The target is a Bacillaceae peptidoglycan hydrolase-like protein with a peptidoglycan-binding domain.

Target sequence: MILRHGDRGKNVEQLQEDLLTLGENLPNYGADGHFGDETEAAVRSFQSRHNLHVDGVVGPETFGQIERLLAADEELYRVQVGAFSTRENAETIEEQLKNDGYDTYIVKG

Starting nanobody, numbered sequentially along the chain: QVQLVESGGALVQPGGSLRLSCAASGFTVSDRWMRWYRQAPGKEREWVAGMNADGDYTSYEDSVKGRFTISRDDARNTVYLQMNSLKPEDTAVYYCNVLVERNYWGQGTQVTVSS

Here is the predicted structure of the unmutated complex.
């Protein structure tokens, strides 16, 4: 199977969720099931970080790397350290925790 | 909440067959890409097989192609791994896997292939 710019559907949505889990960014549209410019940029970033052919196209080589990395991705126990009404306040605390050596991220909800 | 429960692991002789089951709850298996992994003692967990949400795409690790088949029963919300022509190197704990906002694993089921 090949996924590329212009593709749509559940296969694209799953790819987008895999990329988010593996540390890529989809800041404007998220996992919306549409392989657009944002998704292509994330695929190119993933390919570059993992020394794959950087073509923005998800074929067997790129799928294989995703599956290898997911094998090591463990379910984590998470500690929520706060809830804030503005993203800026959450980012301030996140920066302090990252400076103290913690891996952090922010969820909206 | 998402749960995966594997079953069907056993001790079998080389050349034998087993069918593993992964009973899923908290999500619908036909909405997600379902995967099987395995982990032999002292080794890293490795991918074995996958099936996309629509069920029209399956993929297999090279050493199991032609011997293993991933399938599912949507009415039972269950994923299967049919394992034929088993070899000692297939000995491992087998895990079912799904990503629903985060990565979920079952407890695993032990497959031992030994004479």
């Amino acid at each position: 199977m090949i996924l590329r710019h212009g593709d749509r559907g559940k296969n694209v949505e799953q790819l987008q969720e895999d990329l988010l889990t593996l540390g890529e960014n989809l800041p404007n549209y998220g996992a919306d099931g549409h392989f657009g410019d944002e998704t292509e940029a994330a695929v190119r970033s993933f390919q570059s970080r993992h020394n794959l052919h950087v073509d923005g196209v998800v074929g067997p080589e790129t799928f294989g790397q995703i599956e290898r990395l997911l094998a090591a991705d463990e379910e984590l126990y998470r500690v929520q350290v706060g809830a804030f009404s503005t993203r800026e306040n959450a980012e301030t605390i996140e920066e302090q925790l990252k400076n103290d050596g913690y891996d952090t991220y922010i969820v909206k909800g | 909440q998402v749960q995966l429960v594997e079953s069907g692991g056993a001790l079998v002789q080389p050349g034998g067959s087993l069918r593993l089951s992964c009973a899923a709850s908290g999500f619908t298996v036909s909405d997600r890409w379902m995967r099987w992994y395995r982990q032999a003692p002292g080794k890293e967990r490795e991918w074995v097989a996958g099936m996309n949400a629509d069920g029209d795409y399956t993929s297999y690790e090279d050493s199991v192609k032609g011997r293993f088949t991933i399938s599912r029963d949507d009415a039972r919300n269950t994923v299967y791994l049919q394992m034929n022509s088993l070899k000692p190197e297939d000995t491992a704990v087998y895990y079912c896997n799904v990503l629903v906002e985060r990565n979920y694993w079952g407890q695993g089921t032990q497959v031992t292939v030994s004479s």

All structures and changes in binding described here come from prediction, and none has been measured.

## Mutant 1: L99F

L99F, in the nanobody's CDR3, ranks far lower than the starting sequence. L99 rests against E17 and T21 on a target helix, whereas the phenylalanine mutant has no reliably modelled binding pose. A rigid ring may be too bulky to sit against this helix, though there are no dependable contacts to confirm that. The parent sequence keeps L99.

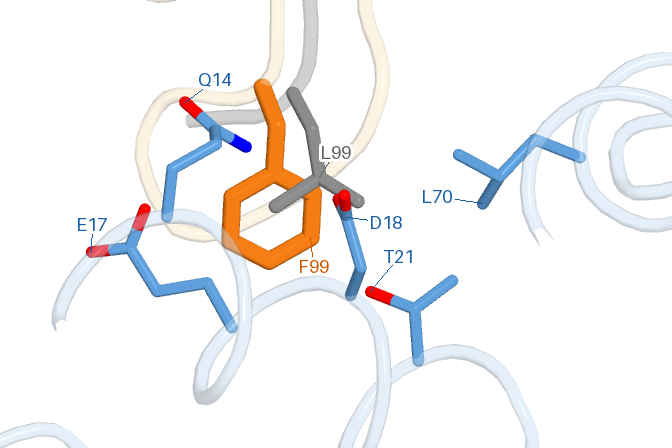
L99F, with the old side chain in gray, the new one in orange, and target residues Q14, E17, D18, T21 and L70 in blue. Each close-up shows one of several predicted models, with close polar atoms joined by dashes; some don't hold up in repeat predictions, and the text doesn't count them.

## Mutant 2: N103S

The CDR3 mutation N103S ranks about level with the parent sequence and is not kept. N103 hydrogen bonds to the backbone of target L70 and D73, and to the D73 side chain. The shorter serine gives up the backbone bonds but still bonds to D73 and packs against it, while binder L99 gains contact with target D18. These losses and gains may roughly cancel.

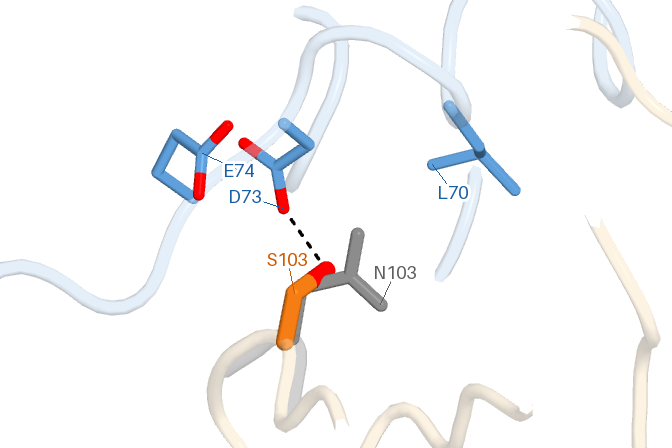
N103S beside target L70, D73 and E74.

## Mutant 3: L99T

With L99T, the design ranks higher. Threonine preserves leucine's packing against target E17 and T21, and adds a hydrogen bond to D18 and a backbone hydrogen bond to Q14. A compact side chain with a hydroxyl plausibly suits this acidic helix face better than a purely hydrophobic one.

The binder's CDR2 also adjusts around target N11: N52 trades its hydrogen bond for packing, while D54 and the backbone of A53 form new hydrogen bonds. Some of the benefit could therefore be indirect. L99T becomes part of the parent sequence.

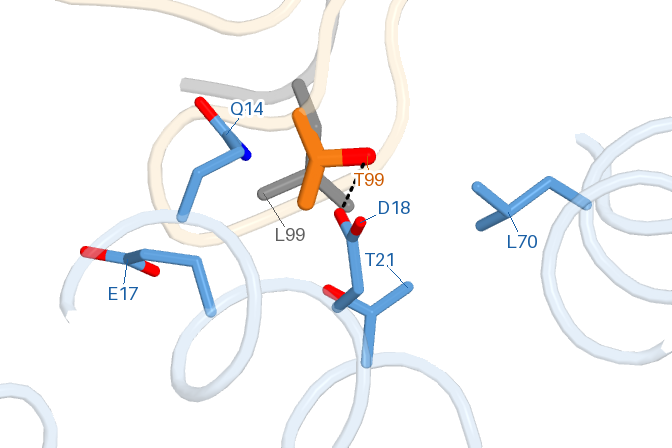
L99T among target Q14, E17, D18, T21 and L70.

## Mutant 4: N52K

Adding N52K in CDR2 gives a mutant that ranks higher than L99T alone. Where asparagine lies against target N11, lysine reaches M1 and F63. It forms no salt bridge in the model, so the useful feature is probably its long hydrocarbon stem, which can cover these hydrophobic residues.

In CDR1, binder D31 gains packing against target K10 and binder R32 against target Q14, while binder W33 shifts from target M1 to L3. The binder loses the hydrogen bond from D54 to target N11 and the packing of R102 against target E75. The parent sequence now carries L99T and N52K.

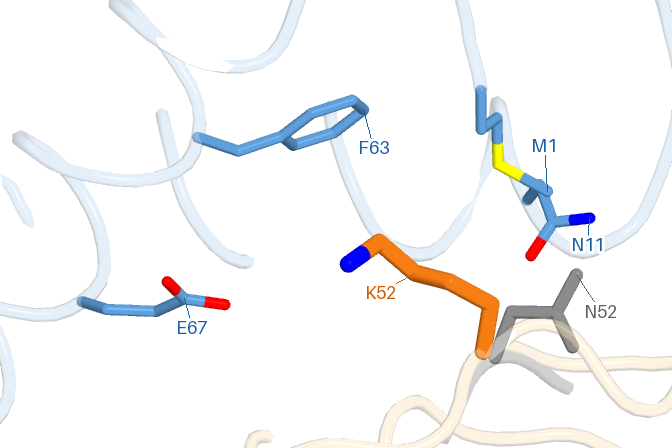
N52K with target M1, N11, F63 and E67.

## Mutant 5: E101P

E101P in CDR3 ranks lower than the parent sequence and is dropped. E101 uses its backbone to hydrogen bond with target E17. Proline packs against E17 instead and makes a backbone hydrogen bond to target T21. Proline has no amide hydrogen to donate and restricts the shape of a loop, and either effect could outweigh the new contacts.

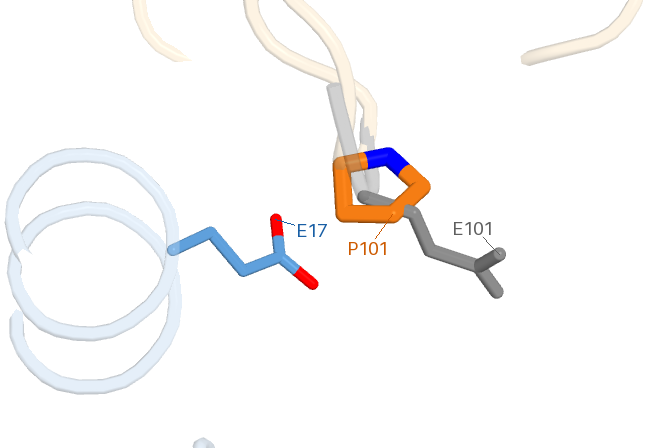
E101P next to target E17.

## Mutant 6: R32W

The CDR1 mutation R32W also ranks lower. In the parent sequence R32 leans on target Q14, and tryptophan spreads across E13, Q14 and E17. However, binder W33 loses its packing against target D18, and binder E101 loses its backbone bond to target E17. The large ring seems to cover more of this polar surface at the expense of neighboring interactions, so R32 stays.

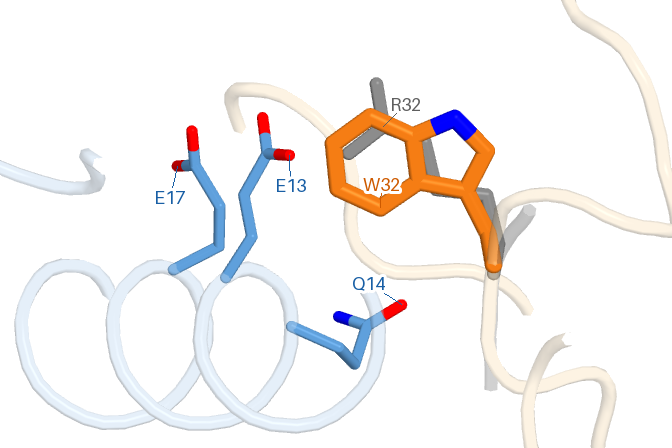
R32W alongside target E13, Q14 and E17.

## Mutant 7: T99Y

T99Y puts the design far lower in the ranking. In the parent sequence, T99 fits against target E17 and D18, hydrogen bonds to D18 and makes a backbone bond to Q14. No trustworthy complex is predicted with tyrosine. It also has a hydroxyl, but carries it at the far end of a large ring, which probably cannot fit where threonine does.

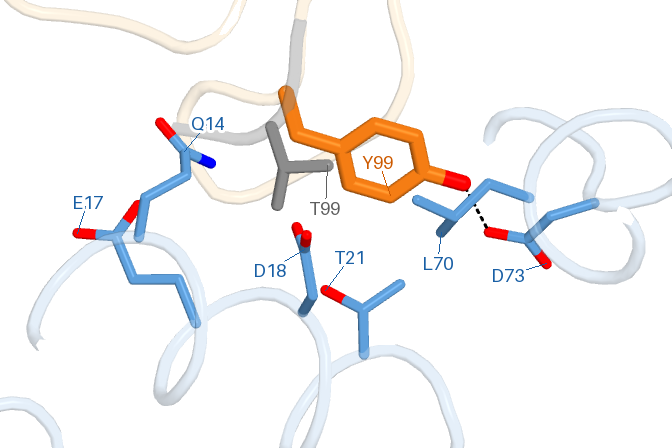
T99Y with target Q14, E17, D18, T21, L70 and D73.

## Mutant 8: W33Y

Although it keeps an aromatic residue in CDR1, W33Y ranks far lower. W33 nestles among target L3, N11, Q14, L15, D18 and F63, with a hydrogen bond to N11 and a backbone bond to Q14. Of these, tyrosine retains only the Q14 contacts. It adds a hydrogen bond to target E67, while binder D54 stops packing against target K10. The new bond apparently cannot replace the indole's fit against hydrophobic L3, L15 and F63.

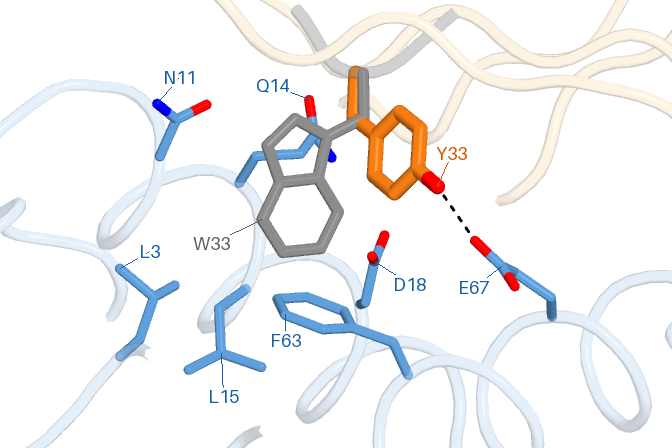
W33Y among target L3, N11, Q14, L15, D18, F63 and E67.

## Mutant 9: R35Q

R35Q, also in CDR1, ranks far below the parent sequence. R35 forms salt bridges with target D18 and E67 and packs against E67, linking acidic residues from separate helical stretches. The glutamine mutant cannot be placed on the target with confidence. Glutamine can hydrogen bond, but it is shorter and neutral, so it probably cannot bridge these carboxylates.

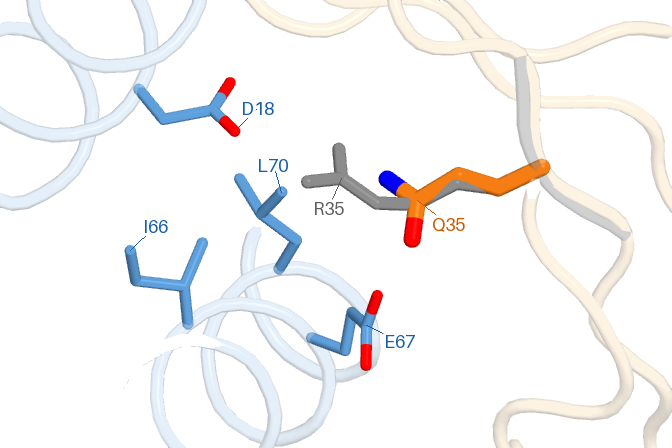
R35Q overlaid on the parent's pose, near target D18, I66, E67 and L70.

## Mutant 10: R35G

Removing the side chain with R35G likewise ranks far lower. Glycine has nothing to replace arginine's salt bridges to target D18 and E67, and the predicted binding mode is uncertain. Lost charge pairing is a likely cause, perhaps compounded by a gap at the interface and a more flexible backbone.

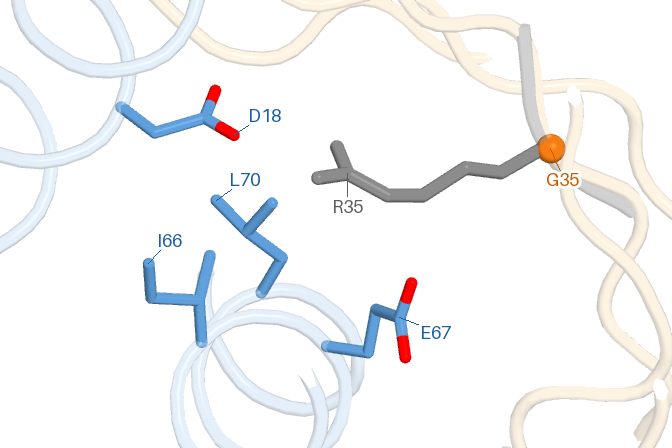
R35G placed on the parent's pose, with target D18, I66, E67 and L70.

## Mutant 11: T99F

The T99F mutant ranks far lower than the parent sequence. It lacks the hydroxyl that bonds to target D18 and yields no convincing pose. Phenylalanine also fares badly as a replacement for leucine, which has no hydroxyl to lose, so ring bulk looks like the common problem in L99F, T99Y and T99F.

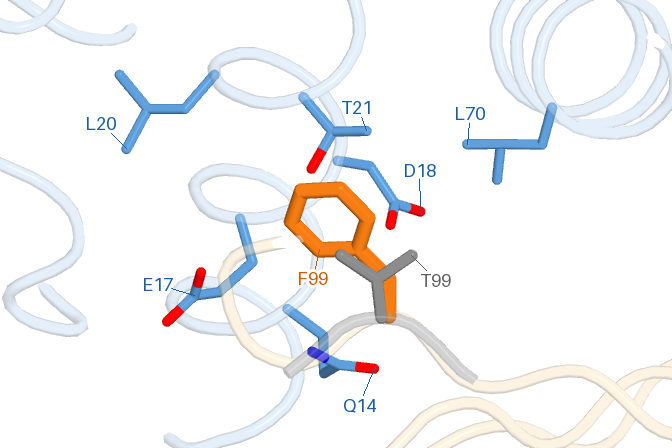
T99F superimposed on the parent's pose, among target Q14, E17, D18, L20, T21 and L70.

## Mutant 12: R35Y

With R35Y, the nanobody ranks far lower. The arginine that pairs with target D18 and E67 is gone, and no dependable arrangement of the complex emerges. Tyrosine offers size and a hydrogen bond donor, but these appear to be poor substitutes for a positive charge on a flexible chain.

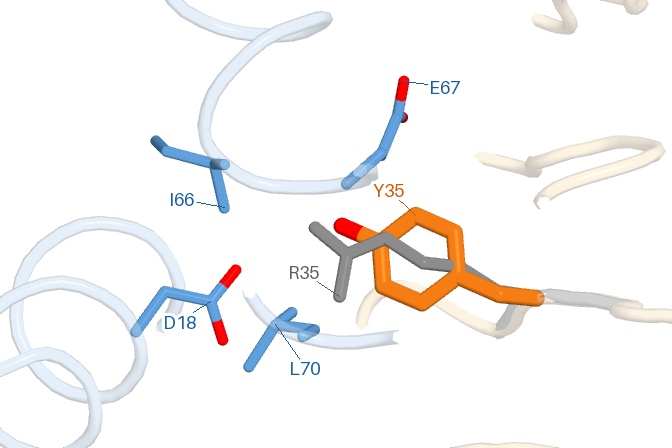
R35Y laid over the parent's pose, beside target D18, I66, E67 and L70.

## Mutant 13: T99Q

T99Q leaves the ranking essentially unchanged. Like threonine, glutamine packs against target E17, hydrogen bonds to D18 and makes the backbone bond to Q14. It adds a hydrogen bond to target T21, but neither it nor binder W33 now packs against D18, and binder N103 loses its bond to the target L70 backbone.

This suggests that position 99 accepts a longer side chain if it is flexible and polar. With no clear gain, the parent sequence keeps T99.

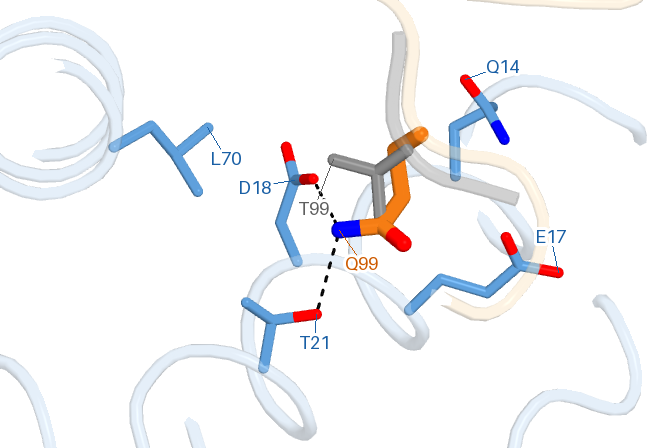
T99Q with target Q14, E17, D18, T21 and L70.

## Mutant 14: E101S

E101S ranks on a par with the parent sequence and is not adopted. Serine makes the same backbone hydrogen bond to target E17 as glutamate. Taken with E101P, this suggests that the main chain matters more at this CDR3 position than the side chain's charge or length.

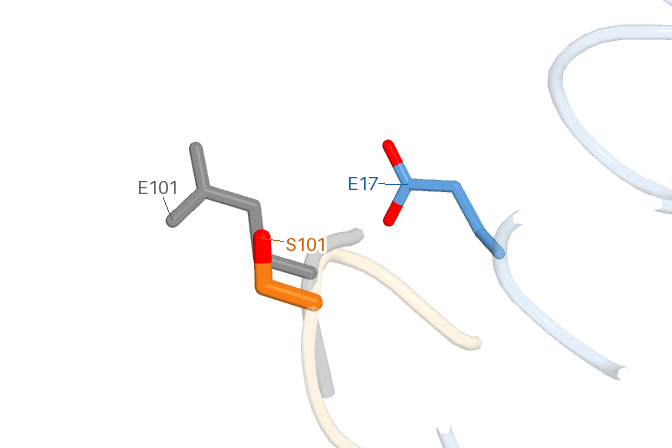
E101S beside target E17.

## Mutant 15: R35L

R35L lands far lower in the ranking. Where arginine forms salt bridges with target D18 and E67, leucine gives no well-defined complex. In the parent's binding mode, it would put a nonpolar group next to carboxylates left without their positive partner, which is likely to be costly.

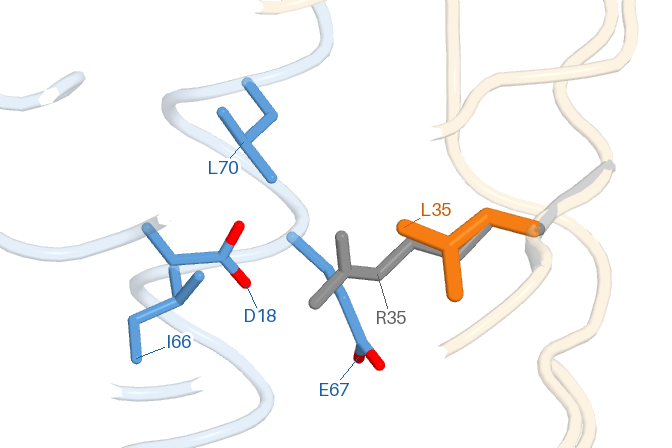
R35L mapped onto the parent's pose, near target D18, I66, E67 and L70.

## Mutant 16: W33L

W33L ranks far below the parent sequence. Leucine keeps the packing and backbone bond with target Q14 but loses tryptophan's contacts with L3, N11, L15, D18 and F63. Binder R32 also comes away from target Q14. Since neither leucine nor tyrosine can stand in, the site seems to need the size and shape of the indole, and perhaps its hydrogen bond to N11.

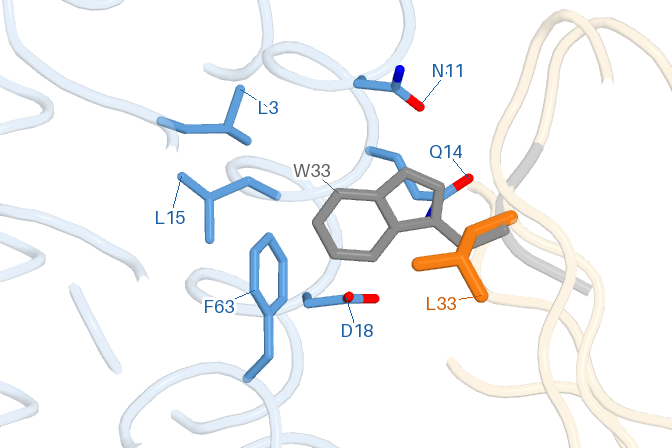
W33L among target L3, N11, Q14, L15, D18 and F63.

## Mutant 17: R102H

The ranking holds steady with R102H in CDR3. R102 only grazes target T21 and E75, and histidine makes no consistent contact with the target. There is probably little to lose at such a peripheral position. The parent sequence retains R102.

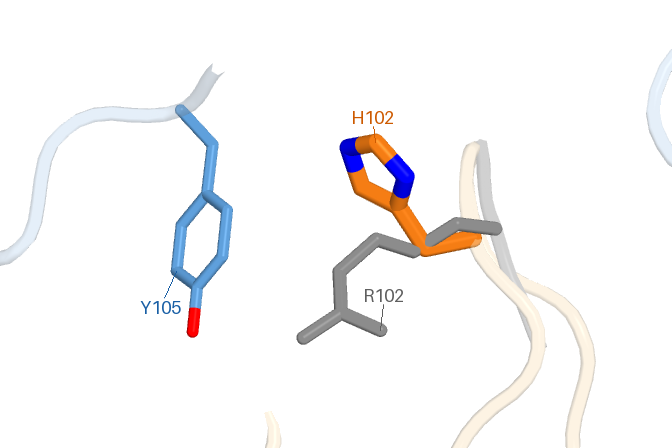
R102H, with the parent binder laid onto the mutant's pose and target Y105 shown.

## Mutant 18: Y57F

Y57F in CDR2 ranks about the same as the parent sequence and is not carried forward. Y57 lies against target M1 and hydrogen bonds to its backbone. Phenylalanine loses that bond but keeps the packing, which suggests that the hydroxyl contributes little, perhaps because water can satisfy the same backbone group.

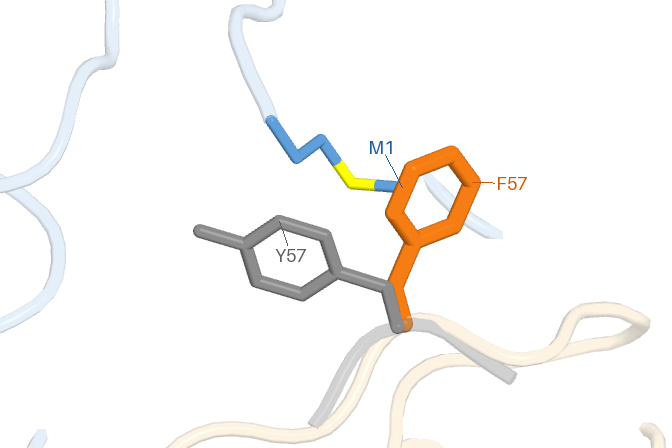
Y57F next to target M1.

## Mutant 19: R35N

The R35N mutant ranks far lower. Asparagine cannot reproduce arginine's salt bridges to target D18 and E67, and its modelled pose is unreliable. Glutamine, glycine, tyrosine, leucine and asparagine differ widely, yet all lack a positive charge and all fare badly here. That points to charge, probably together with reach, although these mutants do not separate the two.

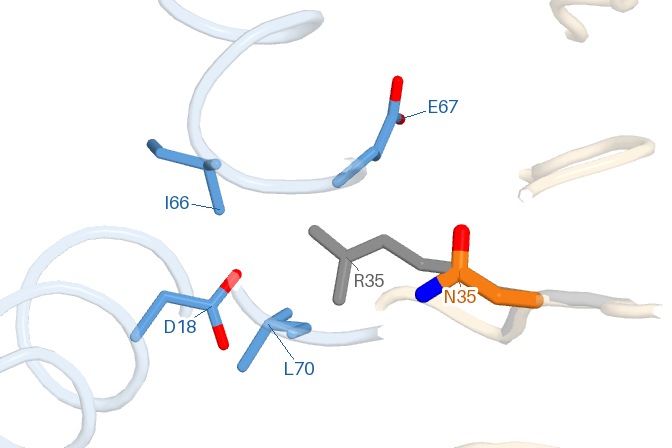
R35N set on the parent's pose, with target D18, I66, E67 and L70.

## The best design and what the target favors

The best design carries L99T and N52K, and ranks far higher than the starting nanobody in predicted binding.

Final sequence: QVQLVESGGALVQPGGSLRLSCAASGFTVSDRWMRWYRQAPGKEREWVAGMKADGDYTSYEDSVKGRFTISRDDARNTVYLQMNSLKPEDTAVYYCNVTVERNYWGQGTQVTVSS

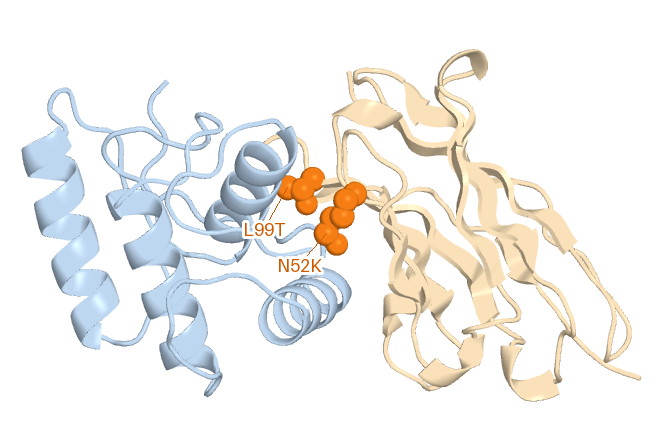
The whole final complex, with the target in pale blue, the binder in pale orange, and the side chains from N52K and L99T as orange spheres.

The predictions favor an interface built around binder W33 and R35. Position 33 calls for tryptophan, reaching target L3, L15 and F63 while bonding to N11. Position 35 calls for arginine, pairing with target D18 and E67. At binder position 99, a non-aromatic polar residue that bonds to target D18 does best, with threonine and glutamine about equal. At position 52, lysine is preferred to asparagine, apparently because it reaches target M1 and F63.

Binder D31 and D54 add modelled salt bridges to target K10, and framework residues Y37, R45, W47 and W105 cover the target's E67, L70 and A71 patch, though none of these is tested by mutation. Binder positions 57, 101, 102 and 103 each tolerate a substitution without a clear gain.

The predictions argue against aromatic rings at 99, neutral residues at 35 and smaller side chains at 33. Less severely, they disfavor tryptophan at 32 and proline at 101, each of which costs the binder its backbone hydrogen bond to target E17.